Q: The target is a Bacillus phage minor head protein, or possibly one domain of it: EVHRVQVPARMESAEKASKHANLEKVWNSTLDLKTRAGHRKLDGKTAKNGLFVSIYGGVGPAPGHMNNAKDDINCRCTISFKVNGKMPDTRRARKGGSGAGEVIPYQTYEEWYKTIENK

The starting nanobody, numbered sequentially, is: QVQLVETGGGLVQPGGSLRLSCAASGFTISNYWNGWARQVPGKGLEWVSYIDPGGNLYYQDSVKGRFTISRDNAKSTVYLQMNSLKPEDTAVYYCATFREIDPGVLELHSWGQGTQVTVSS

Computed backbone of the complex, before any changes:
């Protein structure tokens, strides 16, 4: 399995943050119809040495780490990373929005939703 | 020149209280998210409490009801009143500011060097 680090956020000094400027965290919503609307809005959002804020009041470095029950209970969203500005080539989705898991070429929640909505 | 200086840390017994202060200079604090994160030895950094430009308050679940954040814009100072302290609150507390660069995304603007809080019997 690929080493995908889901660590508690470390706030680094501004000096250390600039040395890590090529690595950006991306909120990666679960591509299904059960994903909370507020987390859908975060899909594709990119934070570099930063935090996400949900409409539910959570503030945190990653899905599942918002320290807010409304965000974290049963959350299946994940973090992806841009490395030198590049996203992973693929991501997981539920076929038809609720079916079996599948691997698809990378696309945002909005783009994926259009493919299952048939427009 | 942007600077944040934390004070008010120290050693306290369980159940005790401390008040942290974060003096800011070089920018207008009310234009930013201001607040506190903490680093427990051997663990990662976690957010504790923030106040946004509109004055809305945010607390992580484990500190709600025990910690109170406030901001005095005239003194350019952010406070964290910590009551009913527990050993698990032991950490280095950092004052930090963030700029909201996109709805729901905060980018680190500045942070201080931290103040140690130790809660032990």
């Amino acid at each position: 399995e690929v080493h995908r680090v889901q660590v508690p956020a470390r706030m680094e000094s501004a000096e250390k943050a600039s040395k890590h400027a090529n690595l950006e965290k991306v909120w990666n919503s679960t591509l299904d119809l059960k994903t909370r609307a507020g987390h859908r809005k975060l899909d594709g959002k990119t934070a570099k040495n930063g935090l996400f804020v949900s409409i539910y009041g959570g503030v945190g470095p990653a899905p599942g780490h918002m320290n807010n029950a409304k965000d974290d209970i049963n959350c299946r969203c994940t973090i992806s990373f841009k490395v030198n500005g590049k996203m992973p080539d693929t991501r997981r989705a539920r076929k038809g929005g609720s079916g079996a898991g599948e691997v698809i070429p990378y696309q945002t929640y909005e783009e994926w939703y259009k493919t299952i909505e048939n427009k | 020149q942007v600077q944040l200086v934390e004070t008010g840390g120290g050693l306290v017994q369980p159940g005790g209280s401390l008040r942290l202060s974060c003096a800011a200079s070089g920018f207008t604090i009310s234009n930013y998210w201001n607040g506190w994160a903490r680093q427990v030895p051997g663990k990662g950094l976690e957010w504790v409490s923030y106040i946004d430009p509109g004055g809305n308050l945010y607390y992580q679940d484990s500190v709600k009801g025990r910690f109170t954040i406030s901001r005095d814009n005239a003194k350019s100072t952010v406070y964290l009143q910590m009551n009913s302290l527990k050993p698990e609150d032991t950490a280095v507390y950092y004052c930090a500011t963030f700029r909201e660069i996109d709805p729901g995304v905060l980018e680190l603007h500045s942070w201080g060097q931290g103040t140690q809080v130790t809660v032990s019997s």

A: All structures and binding effects described here are predicted by a model, not measured in a laboratory.

Q: The binder's I101, in CDR3, has no steady target contact. Can I101P out-bind the starting design?

A: Yes, it is predicted to, and it becomes the incumbent. P101 makes no steady contact either, but the binder's V105 now also packs against target T46. Proline may stiffen the loop in a useful shape.

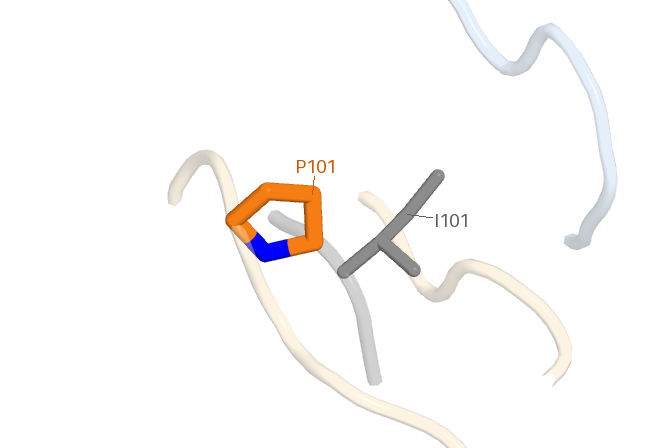
I101P, with no target residue in range; close-ups show old side chains gray, new ones orange and target residues blue. Throughout, dashed lines are the polar contacts of just the one model drawn; a bond that most other predictions lack is treated as absent in the text.

Q: In CDR3, D102 forms a salt bridge with target K45, and E107 hydrogen-bonds to target K48's backbone. Does D102Q with E107W gain or lose affinity?

A: It loses predicted affinity. The binder shifts, Q102 has no steady partner, and W107 rests against target K19. Removing both polar links probably loosens the loop.

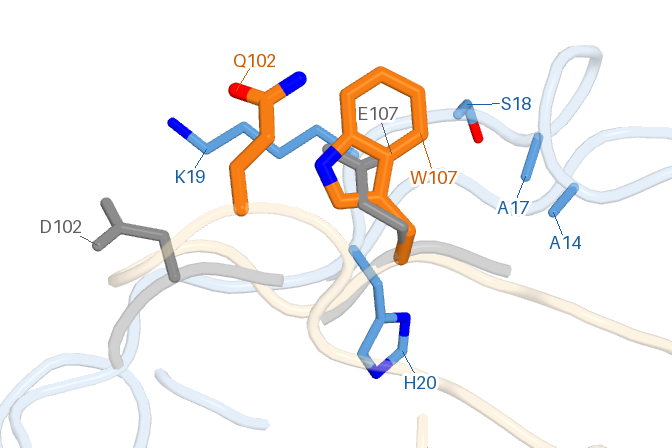
D102Q and E107W near target S18, K19 and H20, with the old binder overlaid on the new pose.

Q: Y58 in CDR2 covers target G57 and V59, while V105 lies along target K45, T46 and A47. How would Y58T with V105I fare?

A: Likely far worse than the incumbent. T58 keeps only G57, I105 trades T46 for target F52, and the binder's framework W47 loses target M66 and N67. Either change could be responsible.

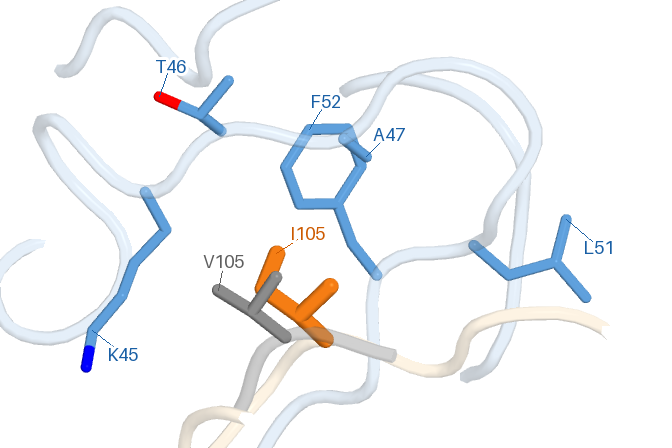
V105I beside target K45, T46, A47 and F52.

Q: Flanking V105, the binder's G104 and L106 form backbone hydrogen bonds with target V53 and L51, respectively, and L106 also touches V53. Can G104L, V105I and L106F together beat the incumbent?

A: No, the prediction falls far short, with no reliable binding arrangement. Three larger side chains may crowd a stretch that must lie close to the target's strand.

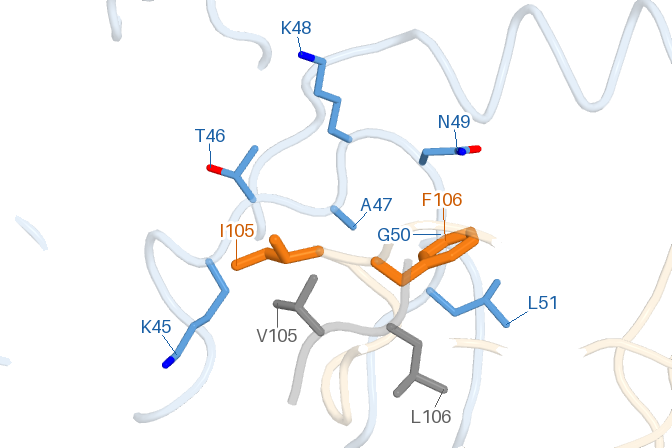
V105I and L106F overlaid on the earlier pose, near target K45 through L51.

Q: Does D102S alone, replacing the salt-bridge partner of target K45, raise or lower affinity?

A: It lowers the modelled affinity. S102 only grazes K45, and the binder's V105 loses target T46. Short, uncharged serine presumably cannot hold the lysine as aspartate does.

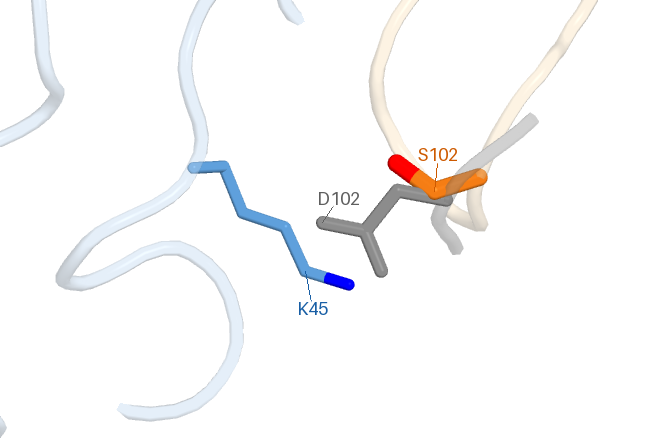
D102S beside target K45.

Q: Suppose V105, which rests on the target's K45 to A47 strand, becomes proline. How would V105P do?

A: Likely far worse, and the model cannot place it confidently. Proline restricts the backbone and lacks an amide hydrogen, which could disturb the strand pairing on either side.

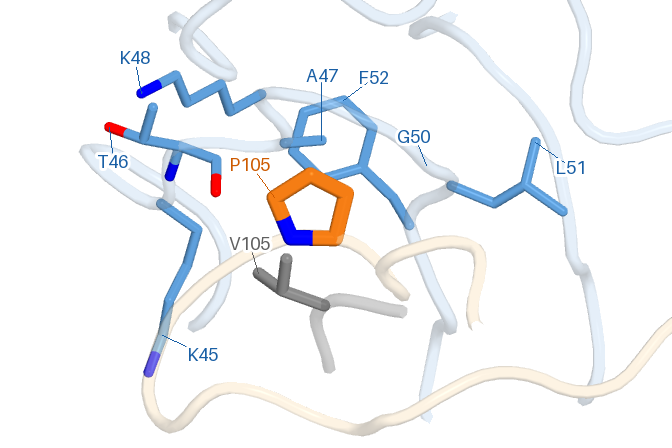
V105P overlaid on the earlier pose, near target K45, T46, A47 and L51.

Q: Can Y58S, removing the ring that covers target G57 and V59, out-bind the incumbent?

A: No, it is predicted to fall short. S58 hydrogen-bonds to G57's backbone but leaves V59, and the binder shifts. The new bond apparently cannot replace the lost packing.

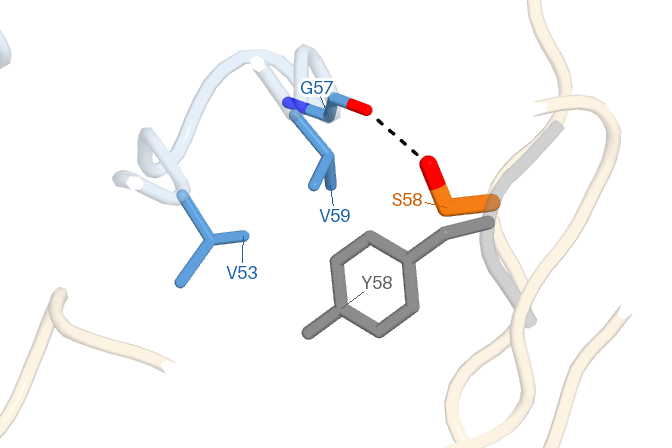
Y58S beside target V53, G57 and V59.

Q: In CDR3, F98 packs against target L51, while L106 bonds to that residue's backbone and touches target V53. Does F98I with L106F gain or lose affinity?

A: It loses heavily in the prediction, and no convincing pose emerges. This hydrophobic patch may demand particular shapes, though neither change is isolated.

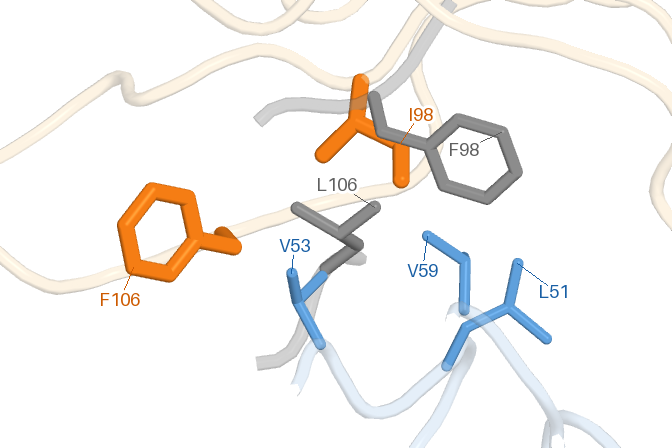
F98I and L106F overlaid on the earlier pose, near target L51, V53 and V59.

Q: The binder's D102 and P103 hold target K45, by salt bridge and backbone hydrogen bond, while G104 pairs with target V53. What about D102Y, P103I and G104D together?

A: Likely far worse, with no trustworthy placement. The design removes the charge at 102 and two residues that probably shape the turn.

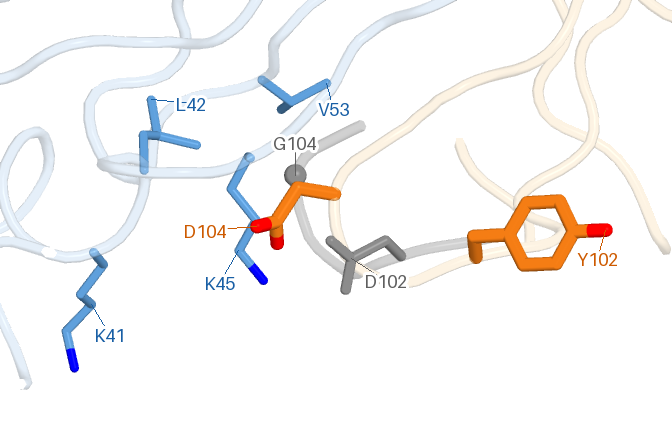
D102Y and G104D overlaid on the earlier pose, near target L42, K45 and V53.

Q: V105 packs along target K45 to A47, and E107 bonds to target K48's backbone. Can V105D with E107S bind better?

A: No, it is expected to fall far short, and its position is uncertain. Burying aspartate where valine fits is probably costly, and serine may not reach K48.

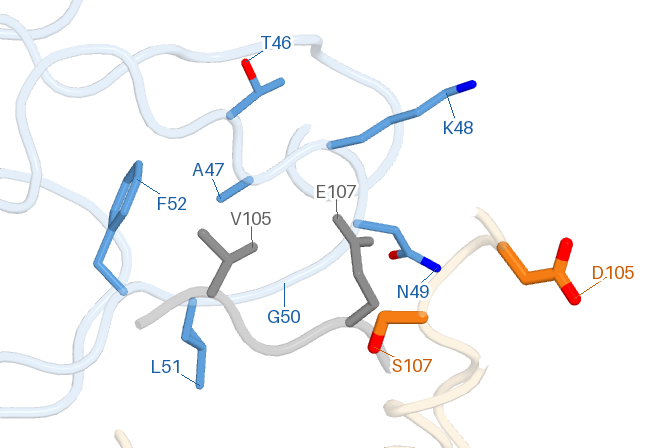
V105D and E107S overlaid on the earlier pose, near target T46 through F52.

Q: In CDR2, Y50 touches target V59 and D52 has no steady contact. CDR3's L108 brushes target N49. Do Y50F, D52N and L108Q together gain or lose affinity?

A: They gain predicted affinity, and this design becomes the incumbent. F50 packs against target L51 as well as V59, N52 stays unengaged, and Q108 skims target M11 and N49. The binder's W47 moves from target V59 and M66 to L51, and Y58 adds target V53. Dropping the hydroxyl at 50 may suit this hydrophobic patch, but the three changes share the credit.

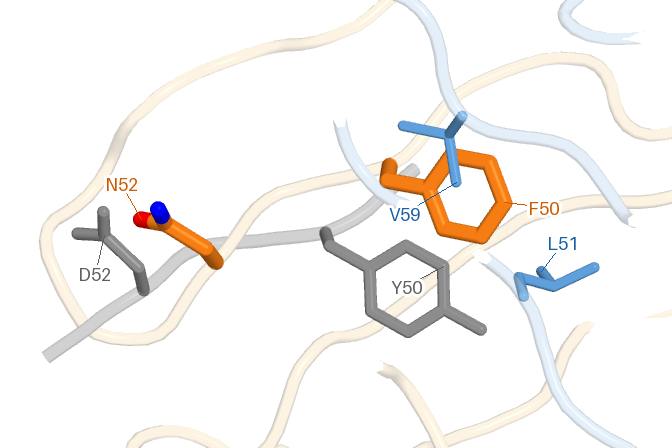
Y50F and D52N near target L51 and V59.

Q: CDR3's H109 has no steady target contact. How would H109F fare?

A: Likely on par, so the incumbent stays. F109 is also unengaged, and a new contact between the binder's Y94 and target P8 brings no evident benefit.

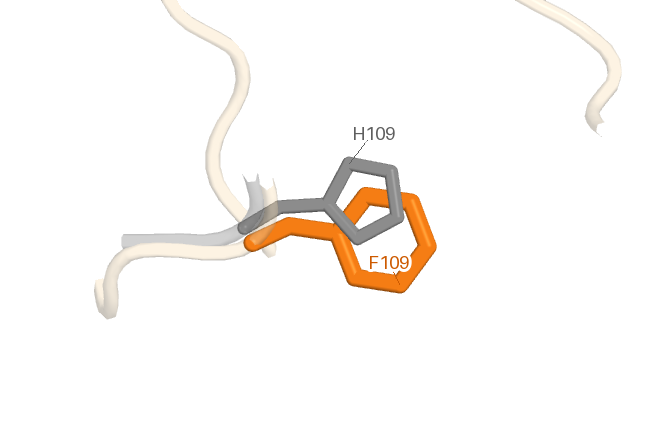
H109F, with no target residue close enough to draw.

Q: F50 covers target L51 and V59, V105 lies along target K45 to A47, and E107 bonds to target K48. Can F50E, V105F and E107R out-bind the incumbent?

A: No, they are predicted to fall short. The binder docks differently: E50 forms a salt bridge with target K25, F105 has no steady contact, and R107 grazes target N22. The altered charges and bulk probably fit the original site poorly.

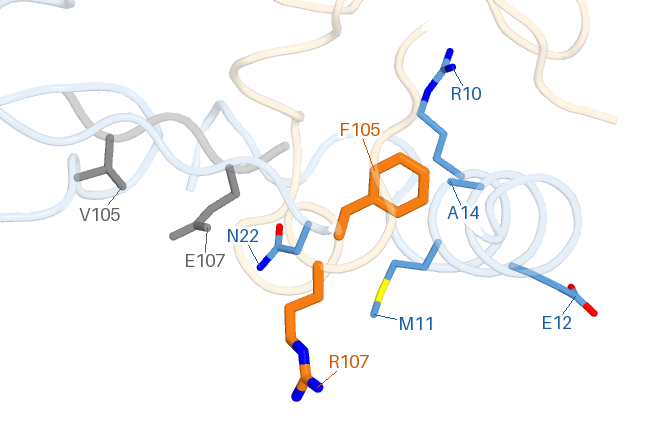
V105F and E107R near target M11, E12 and N22, with the old binder overlaid on the new pose.

Q: Neither R99 nor H109 in CDR3 steadily touches the target. Does R99L with H109F raise or lower affinity?

A: It raises the computed affinity, and both changes join the incumbent. Neither new residue makes steady contact, but the binder's E107 gains a hydrogen bond to target N49's backbone. Since H109F alone ties, R99L seems to matter, by itself or with F109, perhaps through loop shape.

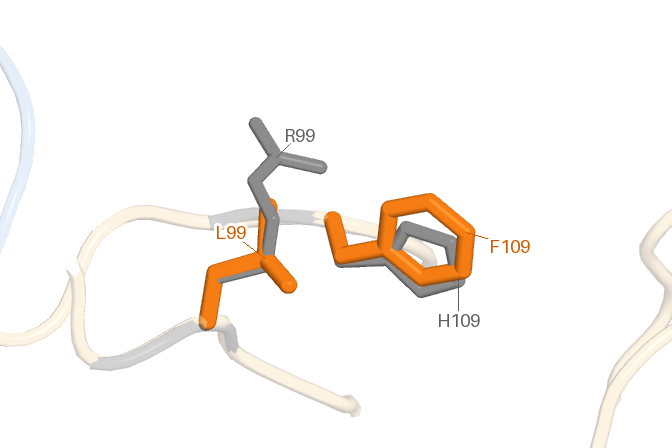
R99L and H109F, with no target residue close enough to draw.

Q: The binder's Q108 now hydrogen-bonds to target N49's backbone. How would the reversion Q108L do?

A: Likely about the same, so Q108 stays. L108 bonds to N49 through its own backbone and packs against target M11. Either side chain seems acceptable.

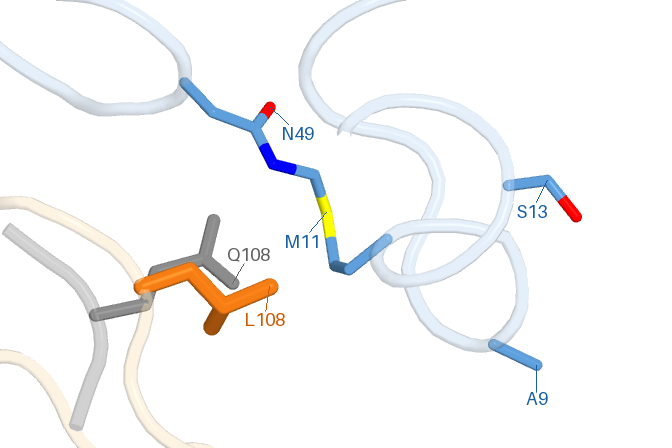
Q108L near target M11 and N49.

Q: Y58 now spans target V53, G57 and V59. Can Y58R beat the incumbent?

A: No, the prediction is a tie, and Y58 stays. R58 keeps G57 and V59 and swaps V53 for a hydrogen bond to target S54's backbone. Its long chain may supply packing that serine cannot.

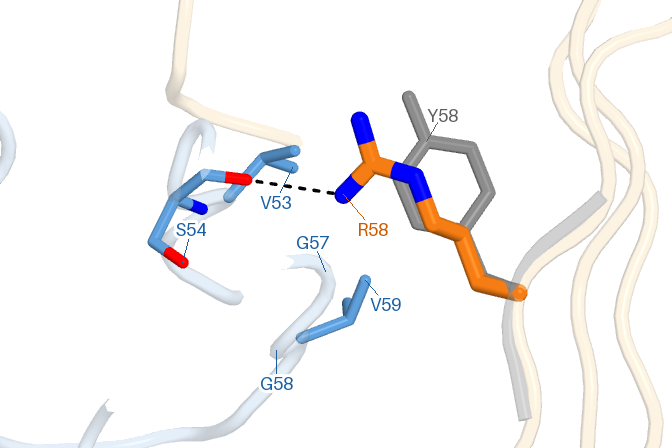
Y58R beside target V53, S54, G57 and V59.

Q: Y58, F98 and L106 together cover target L51, V53, G57 and V59. Do Y58K, F98L and L106I gain or lose affinity?

A: They lose a great deal of predicted affinity, leaving no dependable pose. Reshaping three packing residues probably spoils the fit, though lysine cannot be judged separately.

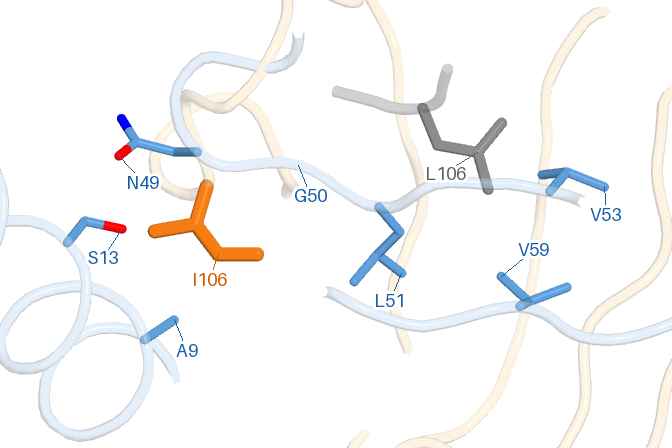
L106I overlaid on the earlier pose, near target N49, L51 and V53.

Q: Y58 rests on target V53, G57 and V59, and D102 pairs with target K45. How would Y58D with D102L fare?

A: Likely far worse, with no confidently modelled arrangement. Removing both the ring and the salt bridge plausibly compounds the losses seen with serine at each position.

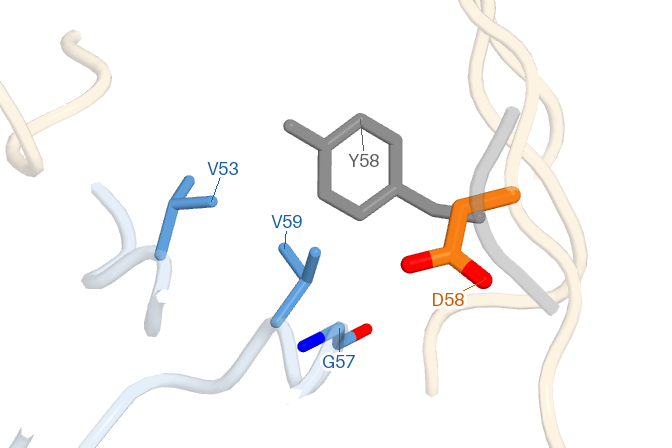
Y58D beside target V53, G57 and V59.

Q: Which design is best overall?

A: The one carrying Y50F, D52N, R99L, I101P, L108Q and H109F. It is predicted to bind far better than the start, with moderate confidence in its interface: QVQLVETGGGLVQPGGSLRLSCAASGFTISNYWNGWARQVPGKGLEWVSFINPGGNLYYQDSVKGRFTISRDNAKSTVYLQMNSLKPEDTAVYYCATFLEPDPGVLEQFSWGQGTQVTVSS

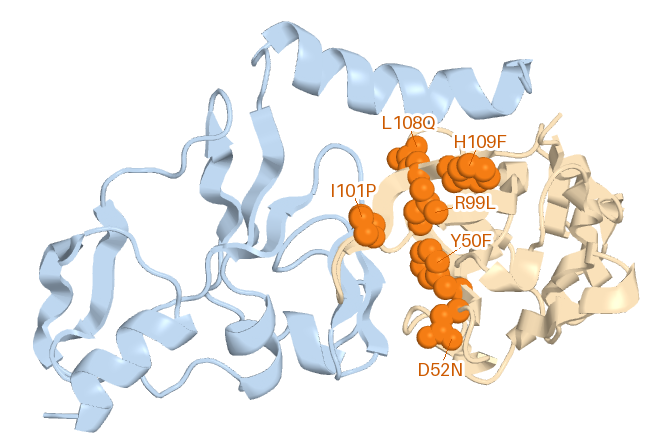
The final complex, with the target pale blue, the binder pale orange and changed side chains as orange spheres.

Q: What does this target want from a binder?

A: The predictions favor a CDR3 that fits closely against the target's K45 to V53 stretch. That means acidic D102 for target K45, compact P103, G104 and V105, L106 pairing with target L51, and E107 bonding to the target's K48 to G50 loop.

They also favor hydrophobic cover for target L51, V53 and V59 from the binder's W33, W47, F50, F98 and Y58, with arginine tolerated at 58. Framework Q60 and D61, never varied, hold target N67 to A69. Gains can come indirectly, as with P101 and apparently L99.

Avoid losing the charge at 102, shortening 58 or putting proline at 105. Added bulk at 104 to 106 and replacements for F98 or E107 also look unfavorable, though that evidence comes only from combined changes.